Biochemist: The target is the cell cycle response regulator CtrA from Alphaproteobacteria, possibly just one domain of it: MDVDGKPVHLTGKEYQMLELLSLRKGTTLTKEMFLNHLYGGMDEPELKIIDVFICKLRKKLSEVTGGENYIETVWGRGYVLRDPAPAEQTDGPRLALRA

The starting nanobody, numbered sequentially rather than by an antibody scheme, is: EVQLVESGGGLVQPGGSLRLSCAASGVTGDIVNMGWFRQAPGKGREFVATHLKLLLIRRTNYADSVKGRFTISRDNAGNSVYLQMNSLRAEDTAVYYCLFVLRSPEDRYTFYKYWGQGTQVTVSS

This is the structural model for those sequences.
Amino acid sequence: MDVDGKPVHLTGKEYQMLELLSLRKGTTLTKEMFLNHLYGGMDEPELKIIDVFICKLRKKLSEVTGGENYIETVWGRGYVLRDPAPAEQTDGPRLALRA
Amino acid sequence: EVQLVESGGGLVQPGGSLRLSCAASGVTGDIVNMGWFRQAPGKGREFVATHLKLLLIRRTNYADSVKGRFTISRDNAGNSVYLQMNSLRAEDTAVYYCLFVLRSPEDRYTFYKYWGQGTQVTVSS
């Protein structure tokens, strides 16, 4: 039963990442580009934190969009915002070649 | 207090058309997503169509099963969303629910999801 509106809350960092992805729709953004946008070269954390932020942002964006995935991983490069693609086919040994 | 009211459901023969409406009242923030979902008996709720307006993202999207037959639209003068359903088939029989996602007027980082009560669409000869 959906009694009240259920909140979806983005942190300031998550919102800033969504803004950058939106501005650069269709363009792959590297983790370095995200860090520069979020921290401006000051007190930058490790690049790995971008992967964590993307994971959280994907879940929240899915709730706001009604279940669609707009953020794609471009393996070895970074992340891109694109319109959702048809159903996935990826499984099995090809994934073993990636980190 | 946000309330969503669906209308326009009913019984129609295969190949027929229906137009669903969903009106929102009590809206005090920006509407960033409007959509339609459906649930057939014994099945989970299934995506049908969305109209997303979030930041610079503008997207109208449809489930593959309804592309070319269904059209989502929005009333710019009010807080209503519509689903024009043409060439209806038996497999379109379901309860149709509208979804609104609103951006909080007091906290730009918070969004609220609201669901309608549903309207029955039955496609049968």

Structural biologist: Every structure and outcome here is predicted, and none rests on binding measurements.

Biochemist: The first round changes the binder's CDR3: Y to I at position 109 and K to D at 113. What happens?

Structural biologist: Y109 lies against target G12 and Y15 and K113 against E63, while their backbones hydrogen-bond to L10 and K6. The pair is predicted to bind far worse, with no reliable placement. Losing the ring or bringing an acid near E63 could be responsible.

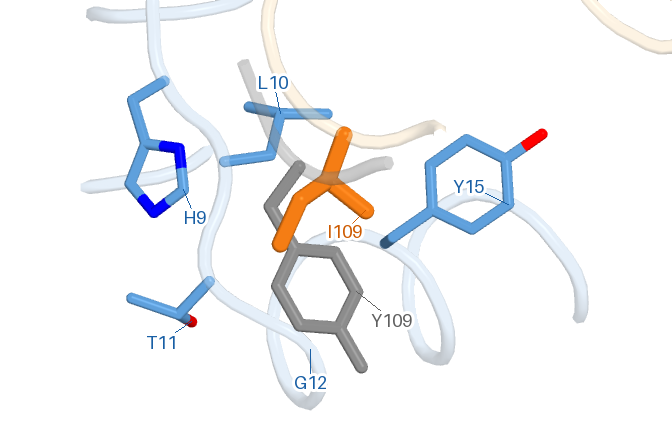
Y to I at position 109 near target L10, G12 and Y15, with the old side chain gray, the new one orange and target residues blue. Here and below, any dashes link polar atoms that lie close in one sampled model; the text follows the consensus of the predictions, so the two can differ.

Biochemist: What about F to Y at position 111?

Structural biologist: F111 touches target L10 and V64 and pairs its backbone with V8. Tyrosine underperforms in silico. It loses V64, and despite new contacts elsewhere, hydrogen bonds from binder R103 and K113 disappear. The hydroxyl probably suits this nonpolar patch poorly.

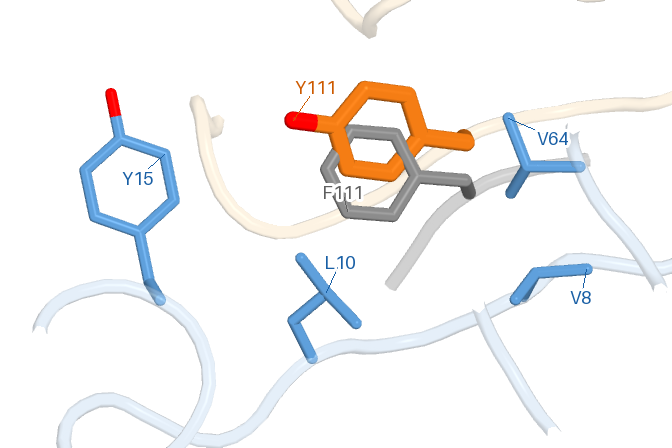
F to Y at position 111, with target V8, L10 and V64.

Biochemist: And N to L at position 33, in CDR1?

Structural biologist: N33 touches target T65 and hydrogen-bonds to the backbone of V64 and T65. The mutant is expected to be a stronger binder and becomes the best design so far. Leucine keeps only the T65 packing, and binder L55 gains target S22. Nonpolar contact may be worth more here than those bonds.

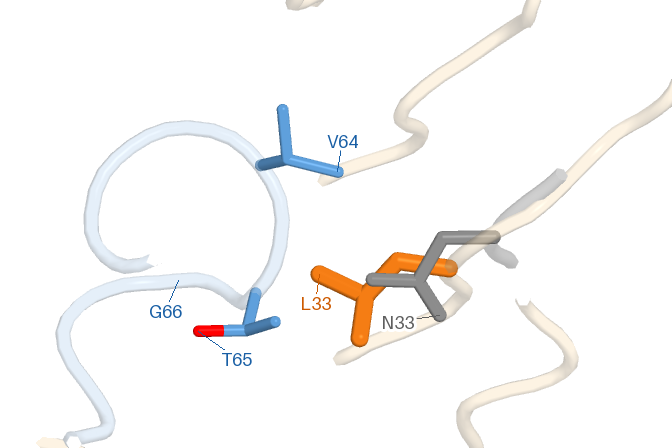
N to L at position 33, with target V64, T65 and G66.

Biochemist: How do L to P at position 55 and Y to L at 114 fare?

Structural biologist: L55, in CDR2, covers target L18, E19 and S22, and Y114 touches G5. Together the mutations are predicted to be highly deleterious, leaving the binding mode uncertain. Proline might distort the loop, but either change could be at fault.

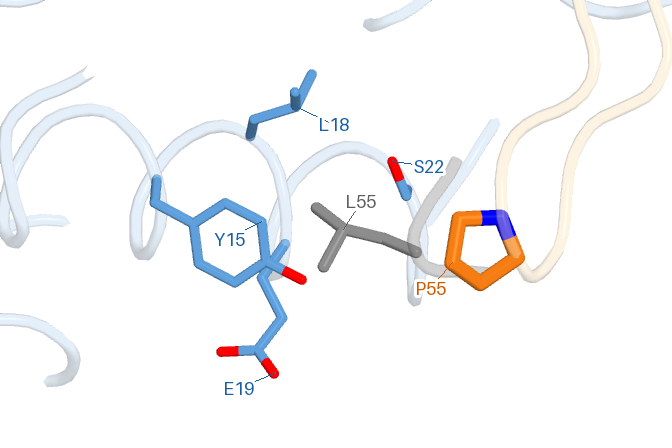
L to P at position 55, with target L18, E19 and S22.

Biochemist: Suppose position 55 alone goes from L to A?

Structural biologist: That trims the leucine lying along the target helix at L18, E19 and S22, and is predicted to bind worse. Alanine misses S22. Some contacts form elsewhere, but binder L56 loses its hydrogen bond to target S22 and I57 leaves Y70. Leucine's bulk seems to seat the loop, so it stays.

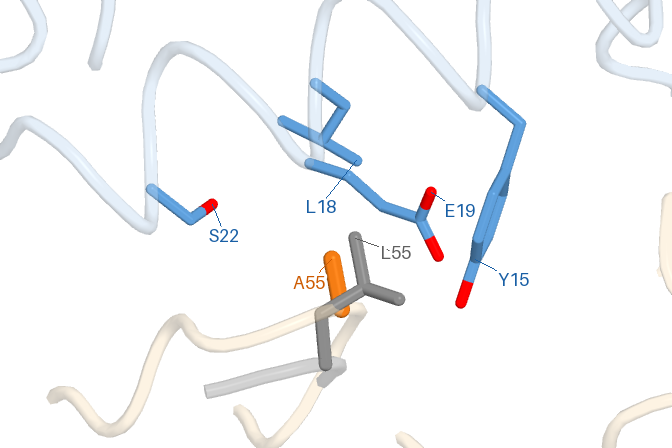
L to A at position 55, with target L18, E19 and S22.

Biochemist: What of L to V at position 99 with F to D at 111?

Structural biologist: L99 has no lasting target contact, whereas F111 rests on target L10 and V64. This is expected to be a much weaker binder, and no trustworthy complex emerges. Burying a charge on that patch is a plausible cause, though position 99 may contribute.

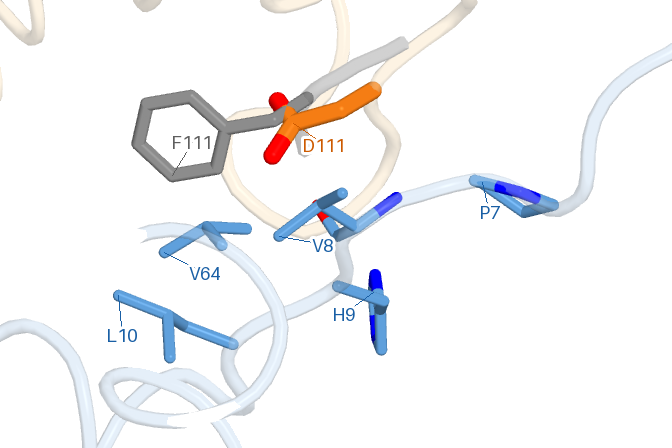
F to D at position 111, with target V8, L10 and V64.

Biochemist: And L to I at position 52 with L to Q at 54?

Structural biologist: L52 sits against target T65 and Y70, while L54 only grazes L18, L61 and V64. The variant underperforms badly in silico and has no dependable pose. Isoleucine's different branching may fit poorly, or glutamine may be too polar for its surroundings.

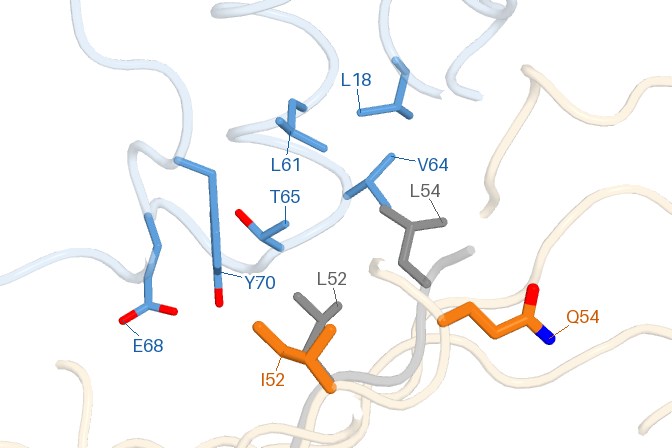
L to I at position 52 and L to Q at 54, laid onto the earlier design's pose, with target L18, V64, T65 and Y70.

Biochemist: This round has I to P at position 57 and Y to L at 109. The result?

Structural biologist: I57 contacts target Y70 and L81, and Y109 contacts L10, G12 and Y15. The combination is predicted to destabilize the complex severely, and its arrangement is unresolved. Both aliphatic replacements for Y109 hint that the ring matters, but neither comes alone.

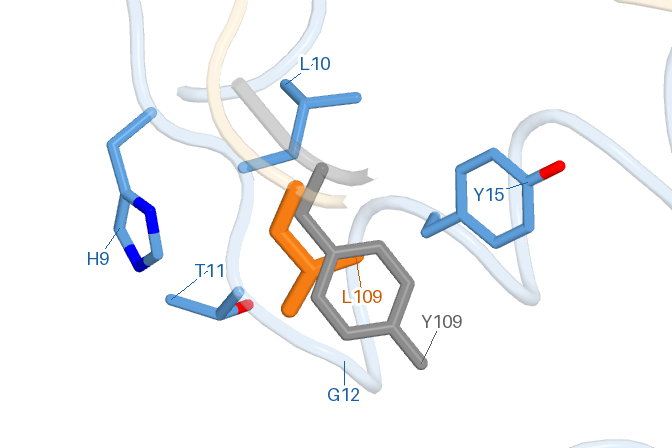
Y to L at position 109, with target L10, G12 and Y15.

Biochemist: What does L to R at position 56 do?

Structural biologist: L56 touches target S22 and L23, with a backbone hydrogen bond to S22. Arginine is predicted to be beneficial and is carried forward. Its long nonpolar stem can pack much as leucine does, and the contacts are unchanged, so they don't explain the gain.

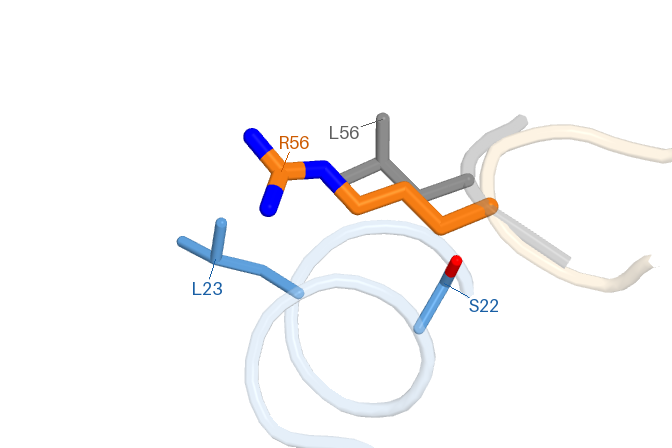
L to R at position 56, with target S22 and L23.

Biochemist: How about R to H at position 59 and K to I at 113?

Structural biologist: R59 forms salt bridges with target E68 and D83 and touches Y70 and P84. K113 forms one with E63, and its backbone bonds to G5 and K6. The double mutant outperforms the best design so far in silico and replaces it. Those salt bridges go, but H59 hydrogen-bonds to target Y70 and I113 adds packing against V8. Close fit may outweigh charge pairing, though the credit can't be divided.

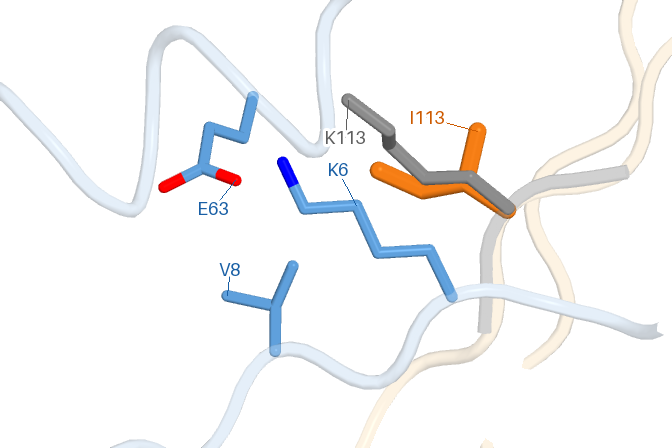
K to I at position 113, with target K6, V8 and E63.

Biochemist: Then I to F at position 57 and H to I at 59?

Structural biologist: I57 meets target Y70 and L81, and H59 bonds to Y70 beside D83 and P84. Binding is predicted to be far worse, with no credible docking. Phenylalanine may crowd the site, and isoleucine cannot make histidine's hydrogen bond.

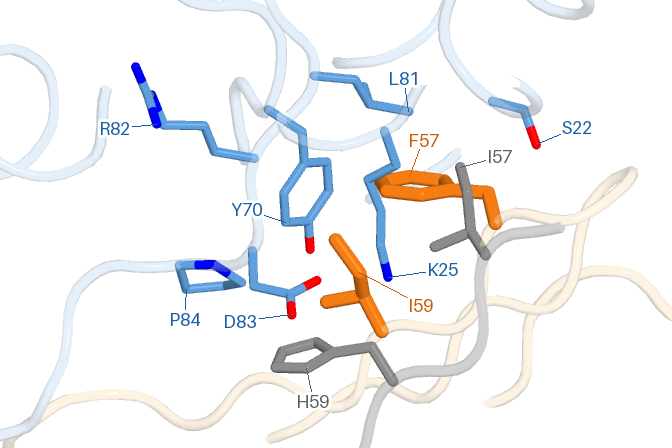
I to F at position 57 and H to I at 59, with target Y70, L81, D83 and P84.

Biochemist: What about L back to N at position 33, with I to A at 113?

Structural biologist: L33 leans on target T65, and I113 on V8 and E63. The pair is predicted to be strongly deleterious, and the nanobody cannot be placed reliably. Giving up nonpolar packing at both sites may be why.

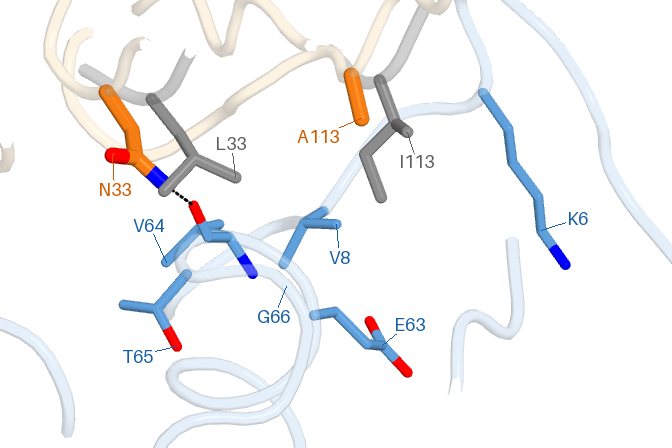
L to N at position 33 and I to A at 113, with target V8, E63 and T65.

Biochemist: And R to Q at position 103 with R to K at 108?

Structural biologist: R103 lies against target Y15 and hydrogen-bonds to it, while R108 only brushes it. These mutations are predicted to stabilize the complex, and both are kept. Q103 retains the bond and K108 now rests on the ring. The smaller side chains may share Y15 more comfortably.

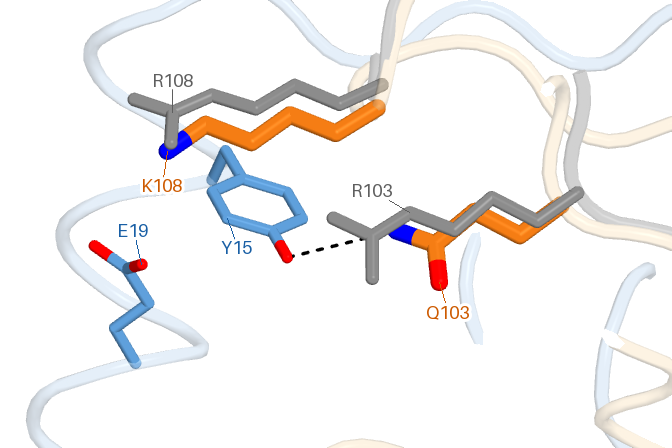
R to Q at position 103 and R to K at 108, with target Y15 and E19.

Biochemist: What follows from L to I at position 33 and F to G at 111?

Structural biologist: L33 touches target T65, and F111 touches L10 and V64. A much weaker binder is expected. Glycine keeps the backbone bond to target V8 but none of the packing. The nanobody shifts, with I33 moving to target V64 and binder F47 and T50 reaching T65, while H59 loses its bond to Y70. The missing ring probably removes an anchor, though I33 may share the blame.

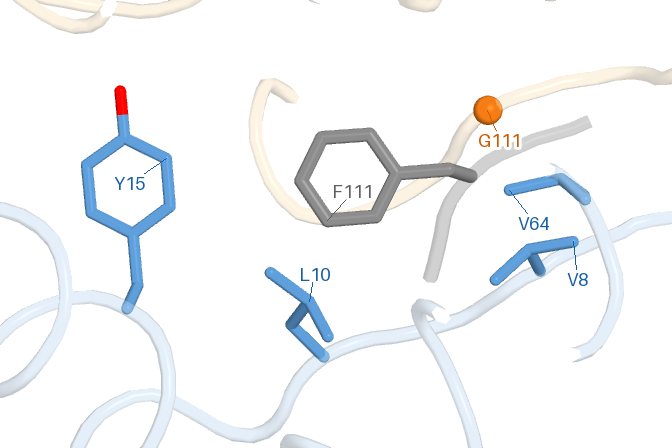
F to G at position 111, with target V8, L10 and V64.

Biochemist: How do V to T at position 101 and E to D at 106 compare?

Structural biologist: V101 contacts target V64, and E106 has no persistent partner. The pair is predicted to be roughly neutral and isn't adopted. T101 adds a hydrogen bond to V64's backbone, binder H59 trades its bond to target Y70 for one to D83, and I113 loses a backbone bond to G5. Gains and losses may cancel.

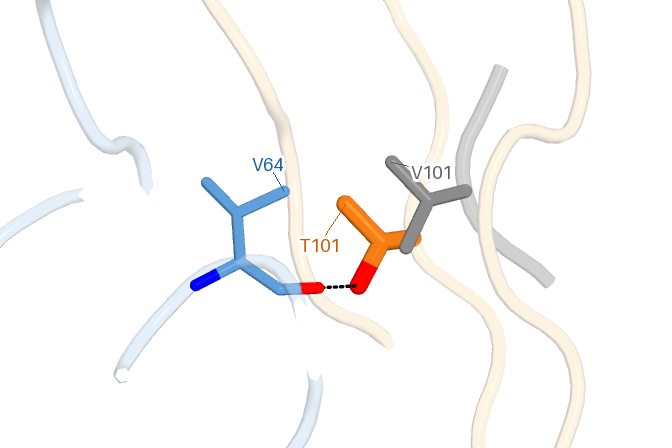
V to T at position 101, with target V64.

Biochemist: And R to A at position 56 with I to G at 57?

Structural biologist: R56 lies against target S22 and L23, and I57 against Y70 and L81. The variant underperforms by a wide margin in silico, without a convincing pose. Stripping both side chains likely costs CDR2 much of its grip.

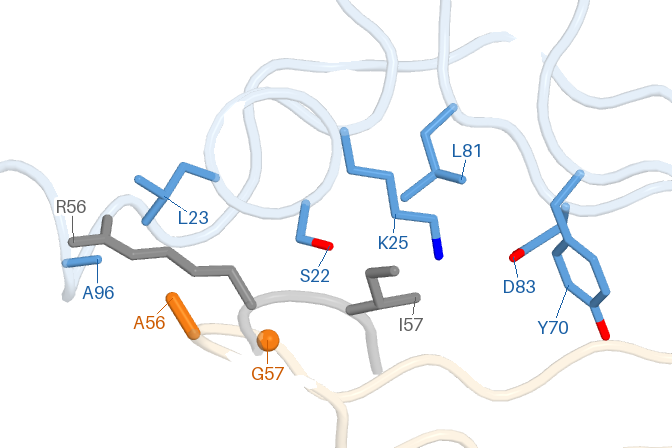
R to A at position 56 and I to G at 57, with target S22, L23, Y70 and L81.

Biochemist: Which design comes out best overall?

Structural biologist: The one carrying L33, R56, H59, Q103, K108 and I113. Its interface is modelled with confidence, and it is predicted to bind far better than the starting nanobody: EVQLVESGGGLVQPGGSLRLSCAASGVTGDIVLMGWFRQAPGKGREFVATHLKLLRIRHTNYADSVKGRFTISRDNAGNSVYLQMNSLRAEDTAVYYCLFVLQSPEDKYTFYIYWGQGTQVTVSS

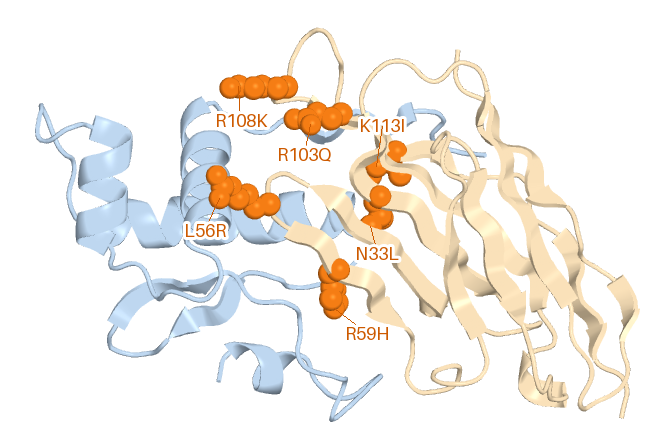
The whole final complex, with the target pale blue, the binder pale orange and side chains that differ from the start as orange spheres.

Biochemist: So what does this target want from a binder?

Structural biologist: The predictions favor a CDR3 whose backbone, at positions 109, 111 and 113, pairs with the target stretch from G5 to L10. They favor phenylalanine at 111 against target L10 and V64, leucine at 33 against T65, leucine at 55 along the L18 to S22 helix, and arginine at 56 beside S22 and L23.

Other preferences rest on paired mutations and are less certain. They are Y109, Q103 and K108 around target Y15, I113 against V8, and L52, I57 and H59 around Y70.

The predictions argue against adding a hydroxyl at 111 or shrinking 55 and, more tentatively, against acids at 111 or 113, prolines at 55 or 57, and cutting contact side chains down to alanine or glycine. Well-fitted packing appears to count for more here than extra hydrogen bonds or salt bridges.